Side-chain substitutions in a minibinder against an acyl carrier-related protein

The target is the peptide maturation system acyl carrier-related protein.

Target sequence: MVNTEVMNKLDIYTVLVNIFEKRSKINFDENCYLKNENLFESKIMMPARELVLTLYDIEDYFSISIPEDVILSGRFNSFNNIYDIVKKLENSINFN

Starting binder sequence: EEEAAAAGNFSPEEKAEKAKIIAKFLKKVEKIMKANKGKPKLVPEIRAIKLEFRLFVAANPGMSAENLKKLAEKYMAEIEKEVAAN

All structures and outcomes described here are predictions from a structural model, plausible but unverified by measurement.

The first round makes the substitution A48→L in the binder's second helix, and predicted recognition of the target is about the same. The alanine rests against target Y56. Leucine keeps that contact, reaches target V52 and L53, and has a backbone hydrogen bond to Y56, while binder L51 also meets V52. Binder R47, however, loses its hydrogen bond to Y56, so gains and losses may cancel. The starting design stays in place.

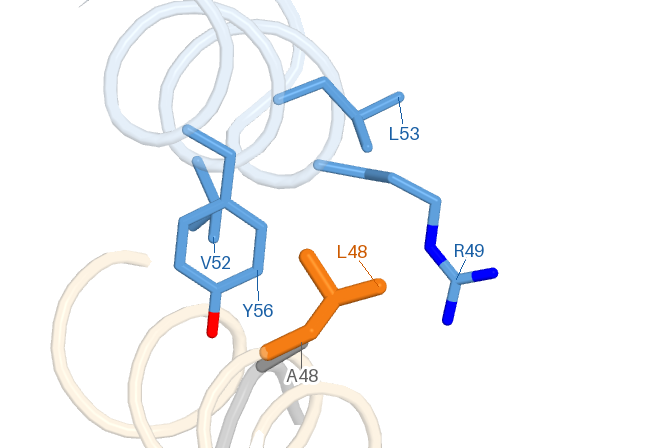
A48→L, with the old side chain in gray, the new one in orange, and target R49, V52, L53 and Y56 in blue. Throughout, dashed lines are the polar contacts of just the one model drawn; the text goes by what most predictions agree on, which may be fewer bonds.

Binding is next evaluated for E52→R, which is predicted to hurt it greatly. The glutamate, also in the second helix, lies against target A48 and R49. With arginine there, the binder cannot be placed reliably on the target. A likely reason is that a negative side chain suits the neighborhood of R49, whereas a positive one is repelled. E52 is retained.

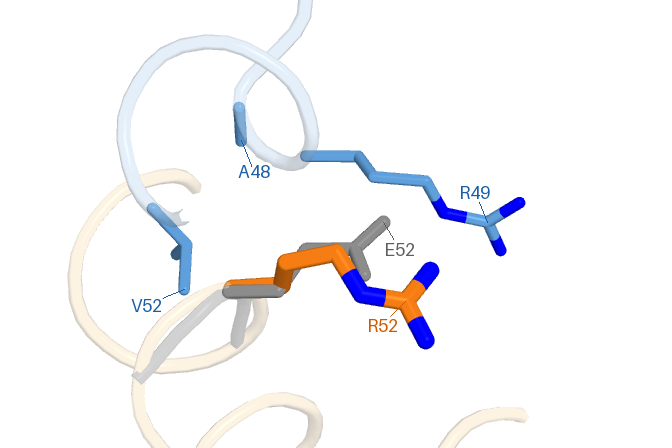
E52→R laid onto the earlier design's pose, beside target A48, R49 and V52.

Carrying L51→R, the binder is expected to attach far less firmly. The leucine sits in the middle of the second helix's binding face, touching target E68, and no dependable bound arrangement emerges once it is replaced. A long, charged side chain may be a poor substitute for a compact nonpolar one where the two proteins meet, since burying a charge means stripping away its water.

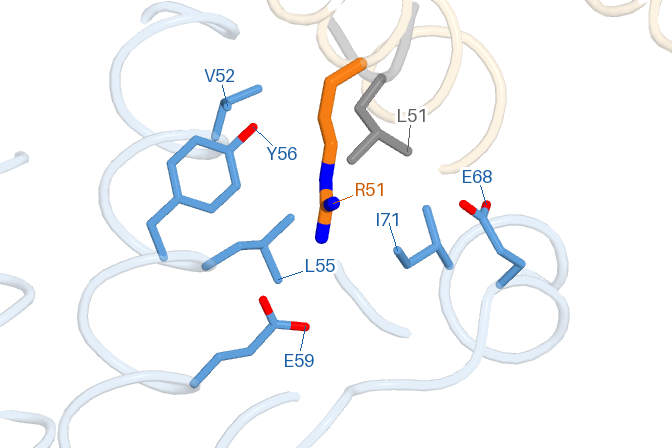
L51→R among target V52, L55, Y56, E59, E68 and I71.

In the E52→F variant, predicted recognition is poorer than in the starting design. Phenylalanine puts a bulky, uncharged ring where glutamate meets target A48 and R49, and the binder's placement becomes uncertain. The penalty is smaller than with arginine, as would be expected if losing the negative charge is costly and reversing it is costlier.

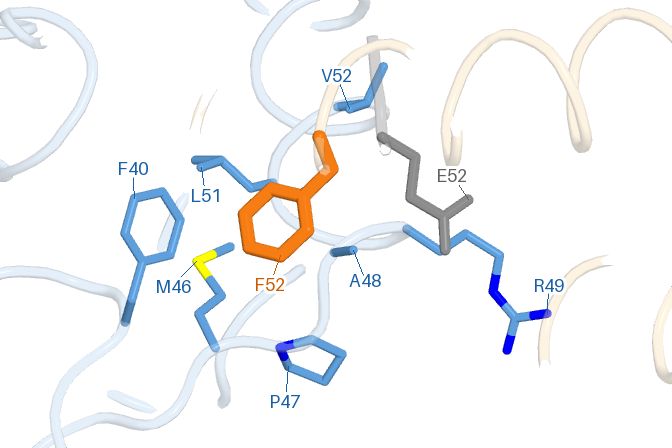
E52→F with target F40, A48, R49, V52 and their neighbors.

The next round tests L51→Y, which hurts modelled binding. Tyrosine is uncharged, but its ring is longer and more rigid than the leucine that touches target E68, and it ends in a polar hydroxyl. The complex is too uncertain to assign new contacts, so a mismatch of shape is only an inference.

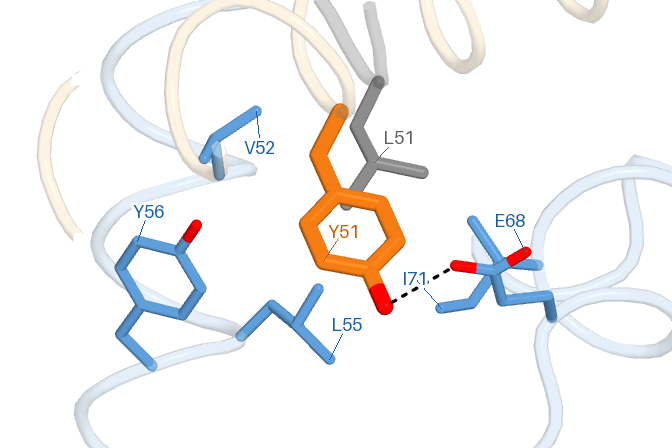
L51→Y near target V52, L55, Y56, E68 and I71.

With L51→W, the binder is predicted to hold the target less firmly. Tryptophan offers much more nonpolar surface than leucine beside target E68, yet it yields no trustworthy binding geometry. Taken with arginine and tyrosine, this suggests that position 51 is sensitive to size as well as charge. Leucine stays.

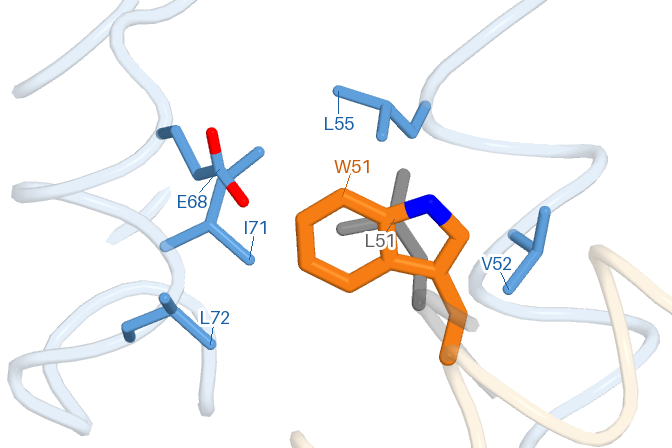
L51→W with target V52, L55, E68, I71 and L72.

For K50→L, one position earlier in the helix, computed recognition is poorer. The lysine forms a salt bridge with target E68. Leucine has no charge to offer that carboxylate, and the variant settles into no clear position on the target. The ion pair probably helps to locate the helix, and K50 is kept.

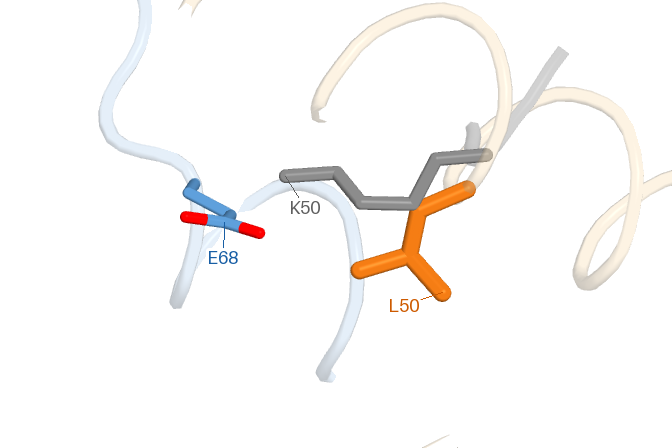
K50→L beside target E68.

Evaluated next, A59→R neither helps nor hurts predicted binding appreciably. The alanine, at one end of the binding face, touches F40 in a target loop, and arginine does the same without finding a charged partner. Binder L51 gains a contact with target V52, and binder L55 one with target L72, but these bring no evident benefit. The position tolerates a long side chain, though the substitution is not carried forward.

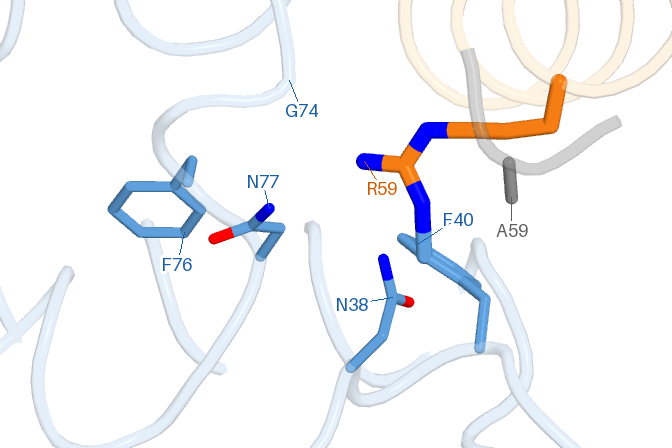
A59→R with target N38, F40, G74, F76 and N77.

Bearing L55→P, the binder is expected to attach much less firmly. The leucine lies against the nonpolar target residues F40 and L51, whereas the proline variant has no well-defined fit. Proline lacks both leucine's reach and the backbone amide hydrogen that a helix uses for hydrogen bonding, so it may spoil the local packing and distort the second helix at once.

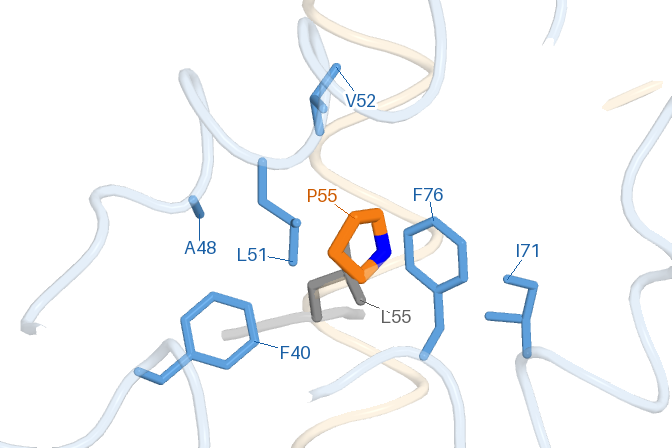
L55→P among target F40, A48, L51, V52, I71 and F76.

In the P44→R variant, predicted recognition of the target is far better. The proline, early in the second helix, contributes only a backbone hydrogen bond to target Y56. Arginine preserves that bond, lays its side chain against the tyrosine and forms a salt bridge with target D60. Its long stem and charged tip appear well matched to an aromatic residue with an acid one helical turn away. Although binder R47 loses its hydrogen bond to Y56, this variant becomes the best design so far.

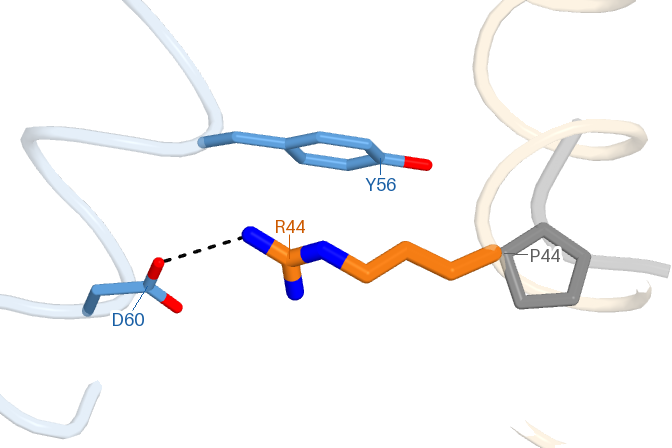
P44→R beside target Y56 and D60.

On this new background, E52→R is evaluated again and hurts predicted binding. This time the contacts can be read. Where glutamate touches target A48 and R49, arginine touches only R49, bringing two positive charges close together. That supports the repulsion inferred earlier, and glutamate remains.

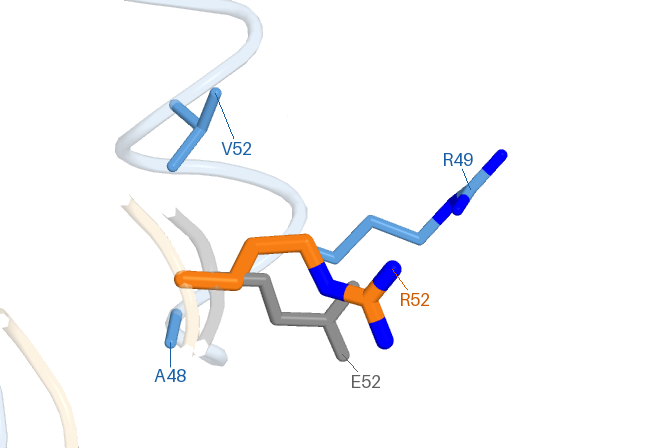
E52→R with target A48, R49 and V52.

Carrying L55→G, the binder is predicted to attach far less firmly than the best design so far, in which the leucine nestles against target L51 and I71. Glycine removes the side chain altogether, and no reliable complex results. As with proline, lost nonpolar packing and a less stable helix are both plausible causes, and these variants do not separate them.

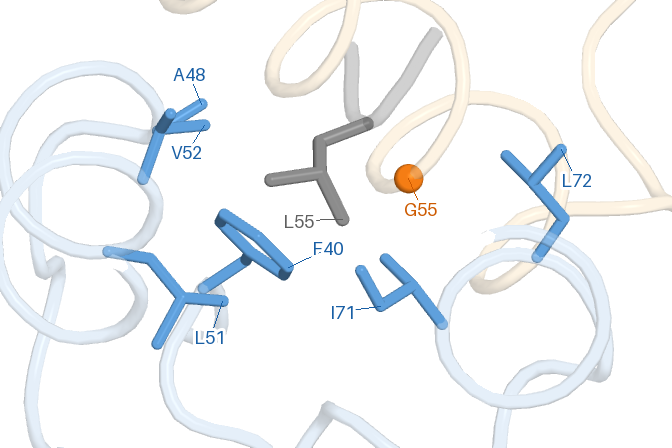
L55→G among target F40, A48, L51, V52, I71 and L72.

With R44→Q, modelled recognition is far poorer. Glutamine retains both the backbone hydrogen bond to target Y56 and the packing against it, but being neutral it cannot form the salt bridge with target D60. Because that is the only contact lost, the comparison points to the charge pair as the main source of arginine's advantage. R44 is kept.

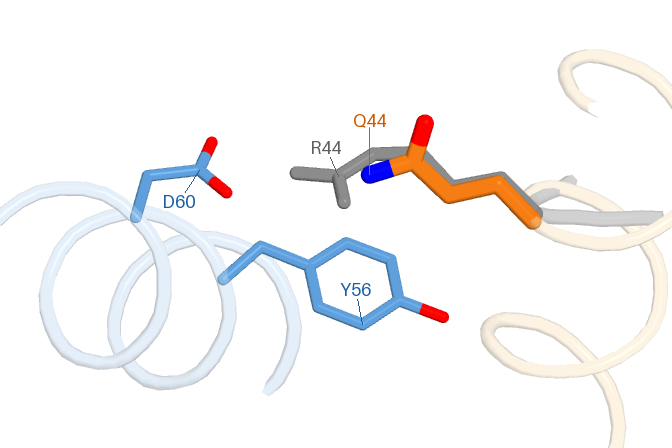
R44→Q beside target Y56 and D60.

The next round evaluates R54→N, which helps predicted binding. The arginine, in the second helix, forms a salt bridge with target E68 and touches target L72. Asparagine hydrogen-bonds to E68 instead and lies against both I71 and L72. Binder L26 now reaches E68, while binder L51 leaves it and gains target L55 and Y56. The shorter side chain may let the helix seat better on the nonpolar surface, and with binder K50 available to pair with E68, a second positive charge may be dispensable. N54 joins R44 in the best design so far.

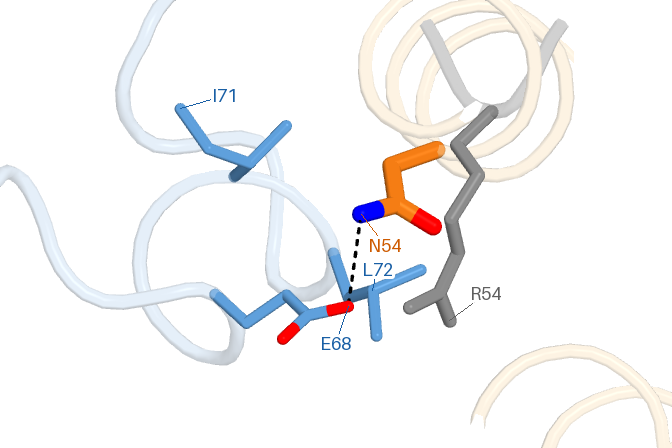
R54→N with target E68, I71 and L72.

Given L51→R on this background, the binder is expected to hold on far less firmly. The leucine sits against target V52, L55 and Y56. Arginine keeps V52, touches target I71, forms salt bridges with target E59 and E68, and hydrogen-bonds to the backbone of target I66. In exchange it gives up target L55 and Y56, while binder L26 loses E68 and binder A48 loses Y56. The new polar contacts apparently cannot repay the cost of burying a charge and disturbing the nonpolar packing, so leucine stays.

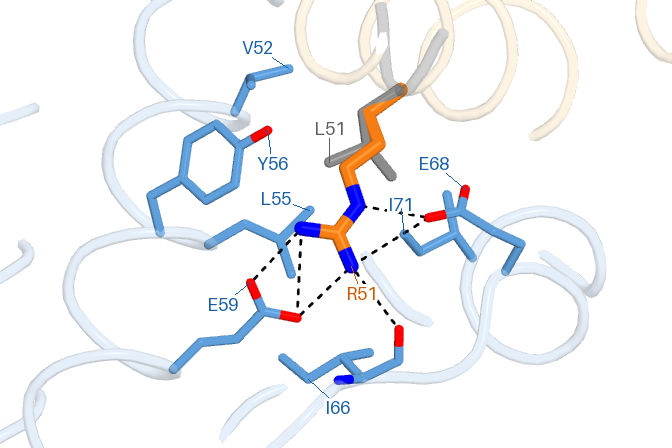
L51→R among target V52, L55, Y56, E59, I66, E68 and I71.

In the F56→I variant, computed recognition is better. The phenylalanine, in the second helix, makes no consistent contact with the target, whereas isoleucine meets target A48. Nearby, binder E52 gains a contact with that same alanine, binder L55 trades target F40 for F76, binder A59 picks up F40, and binder N54 loses target I71. Replacing the ring with a smaller branched side chain may allow this end of the helix to fit more snugly. I56 is carried forward with R44 and N54.

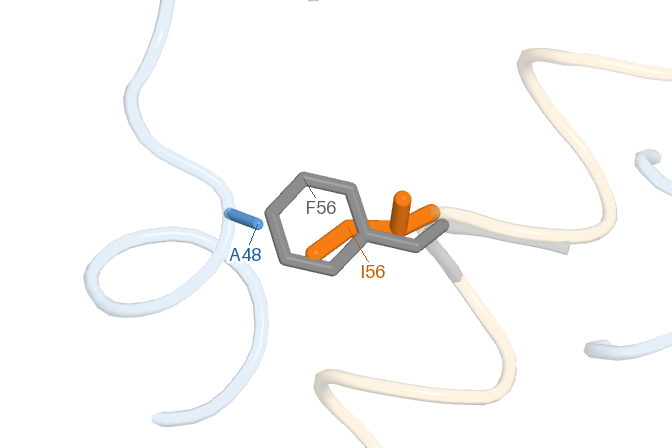
F56→I beside target A48.

Binding is then evaluated for I49→M, which is predicted to make little difference. The isoleucine belongs to the second helix but only grazes target R49, and the more flexible methionine does no more. The position seems peripheral to the interface, and the best design so far is unchanged.

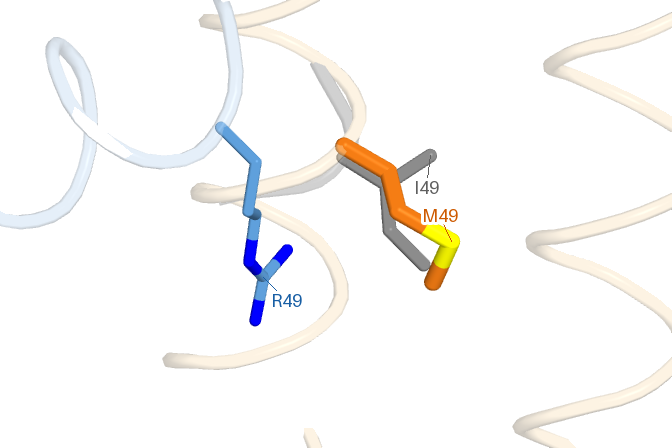
I49→M near target R49.

Carrying R47→G, the binder is predicted to attach far less firmly. In the best design so far, this arginine lies along target Y56 and forms a salt bridge with target E59. Glycine has no charge and scarcely reaches the tyrosine, and it may also loosen the second helix. A new contact between binder L55 and target V52 does not appear to compensate, and R47 is retained.

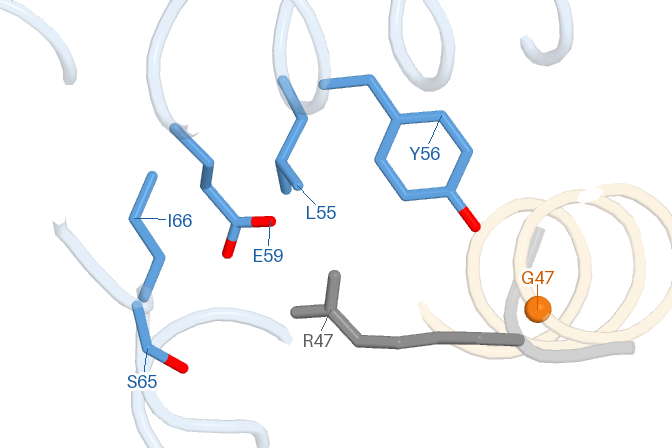
R47→G with target L55, Y56, E59, S65 and I66.

The best design overall combines P44→R, R54→N and F56→I. It is predicted to bind far better than the starting design, and its interface is modelled with confidence.

Final binder sequence: EEEAAAAGNFSPEEKAEKAKIIAKFLKKVEKIMKANKGKPKLVREIRAIKLEFNLIVAANPGMSAENLKKLAEKYMAEIEKEVAAN

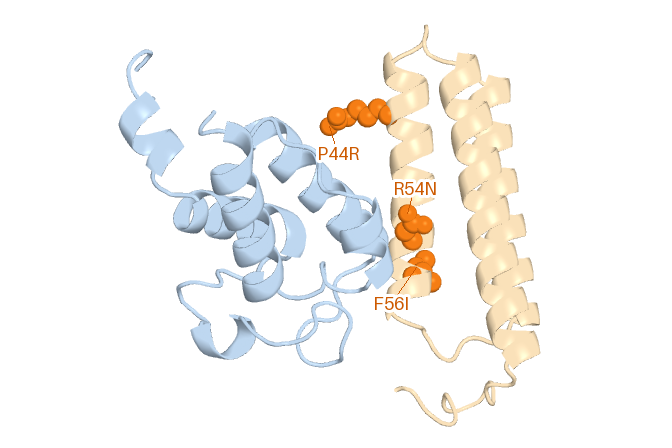
The whole final complex, with the target in pale blue, the binder in pale orange, and the side chains that differ from the start as orange spheres.

For this target, the predictions favor a helix with a nonpolar center bordered by complementary charges. Arginines at binder positions 44 and 47 both lie against target Y56 and pair with target D60 and E59, respectively, while lysine at 50 pairs with target E68. Around target R49 the preference is for acids, with binder E45 forming a salt bridge and binder E52 lying alongside.

In the center, the predictions favor medium-sized aliphatic side chains: leucine at binder position 51 against target V52, L55 and Y56, leucine at 55 against target L51, I71 and F76, and isoleucine at 56 against target A48. At binder position 54, beside target L72, the compact asparagine is preferred to arginine. Binder alanines 48, 58 and 59 complete the surface against target Y56, L72 and F40, and the substitutions tried at binder positions 48, 49 and 59 change little.

The predictions disfavor removing the positive charges at binder positions 44, 47 and 50, placing arginine or an aromatic ring at 51 or 52, and introducing glycine at 47 or glycine or proline at 55. Added salt bridges are not favored everywhere: arginine improves modelled binding at position 44, on the edge of the interface, but weakens it at 51, where it displaces nonpolar packing.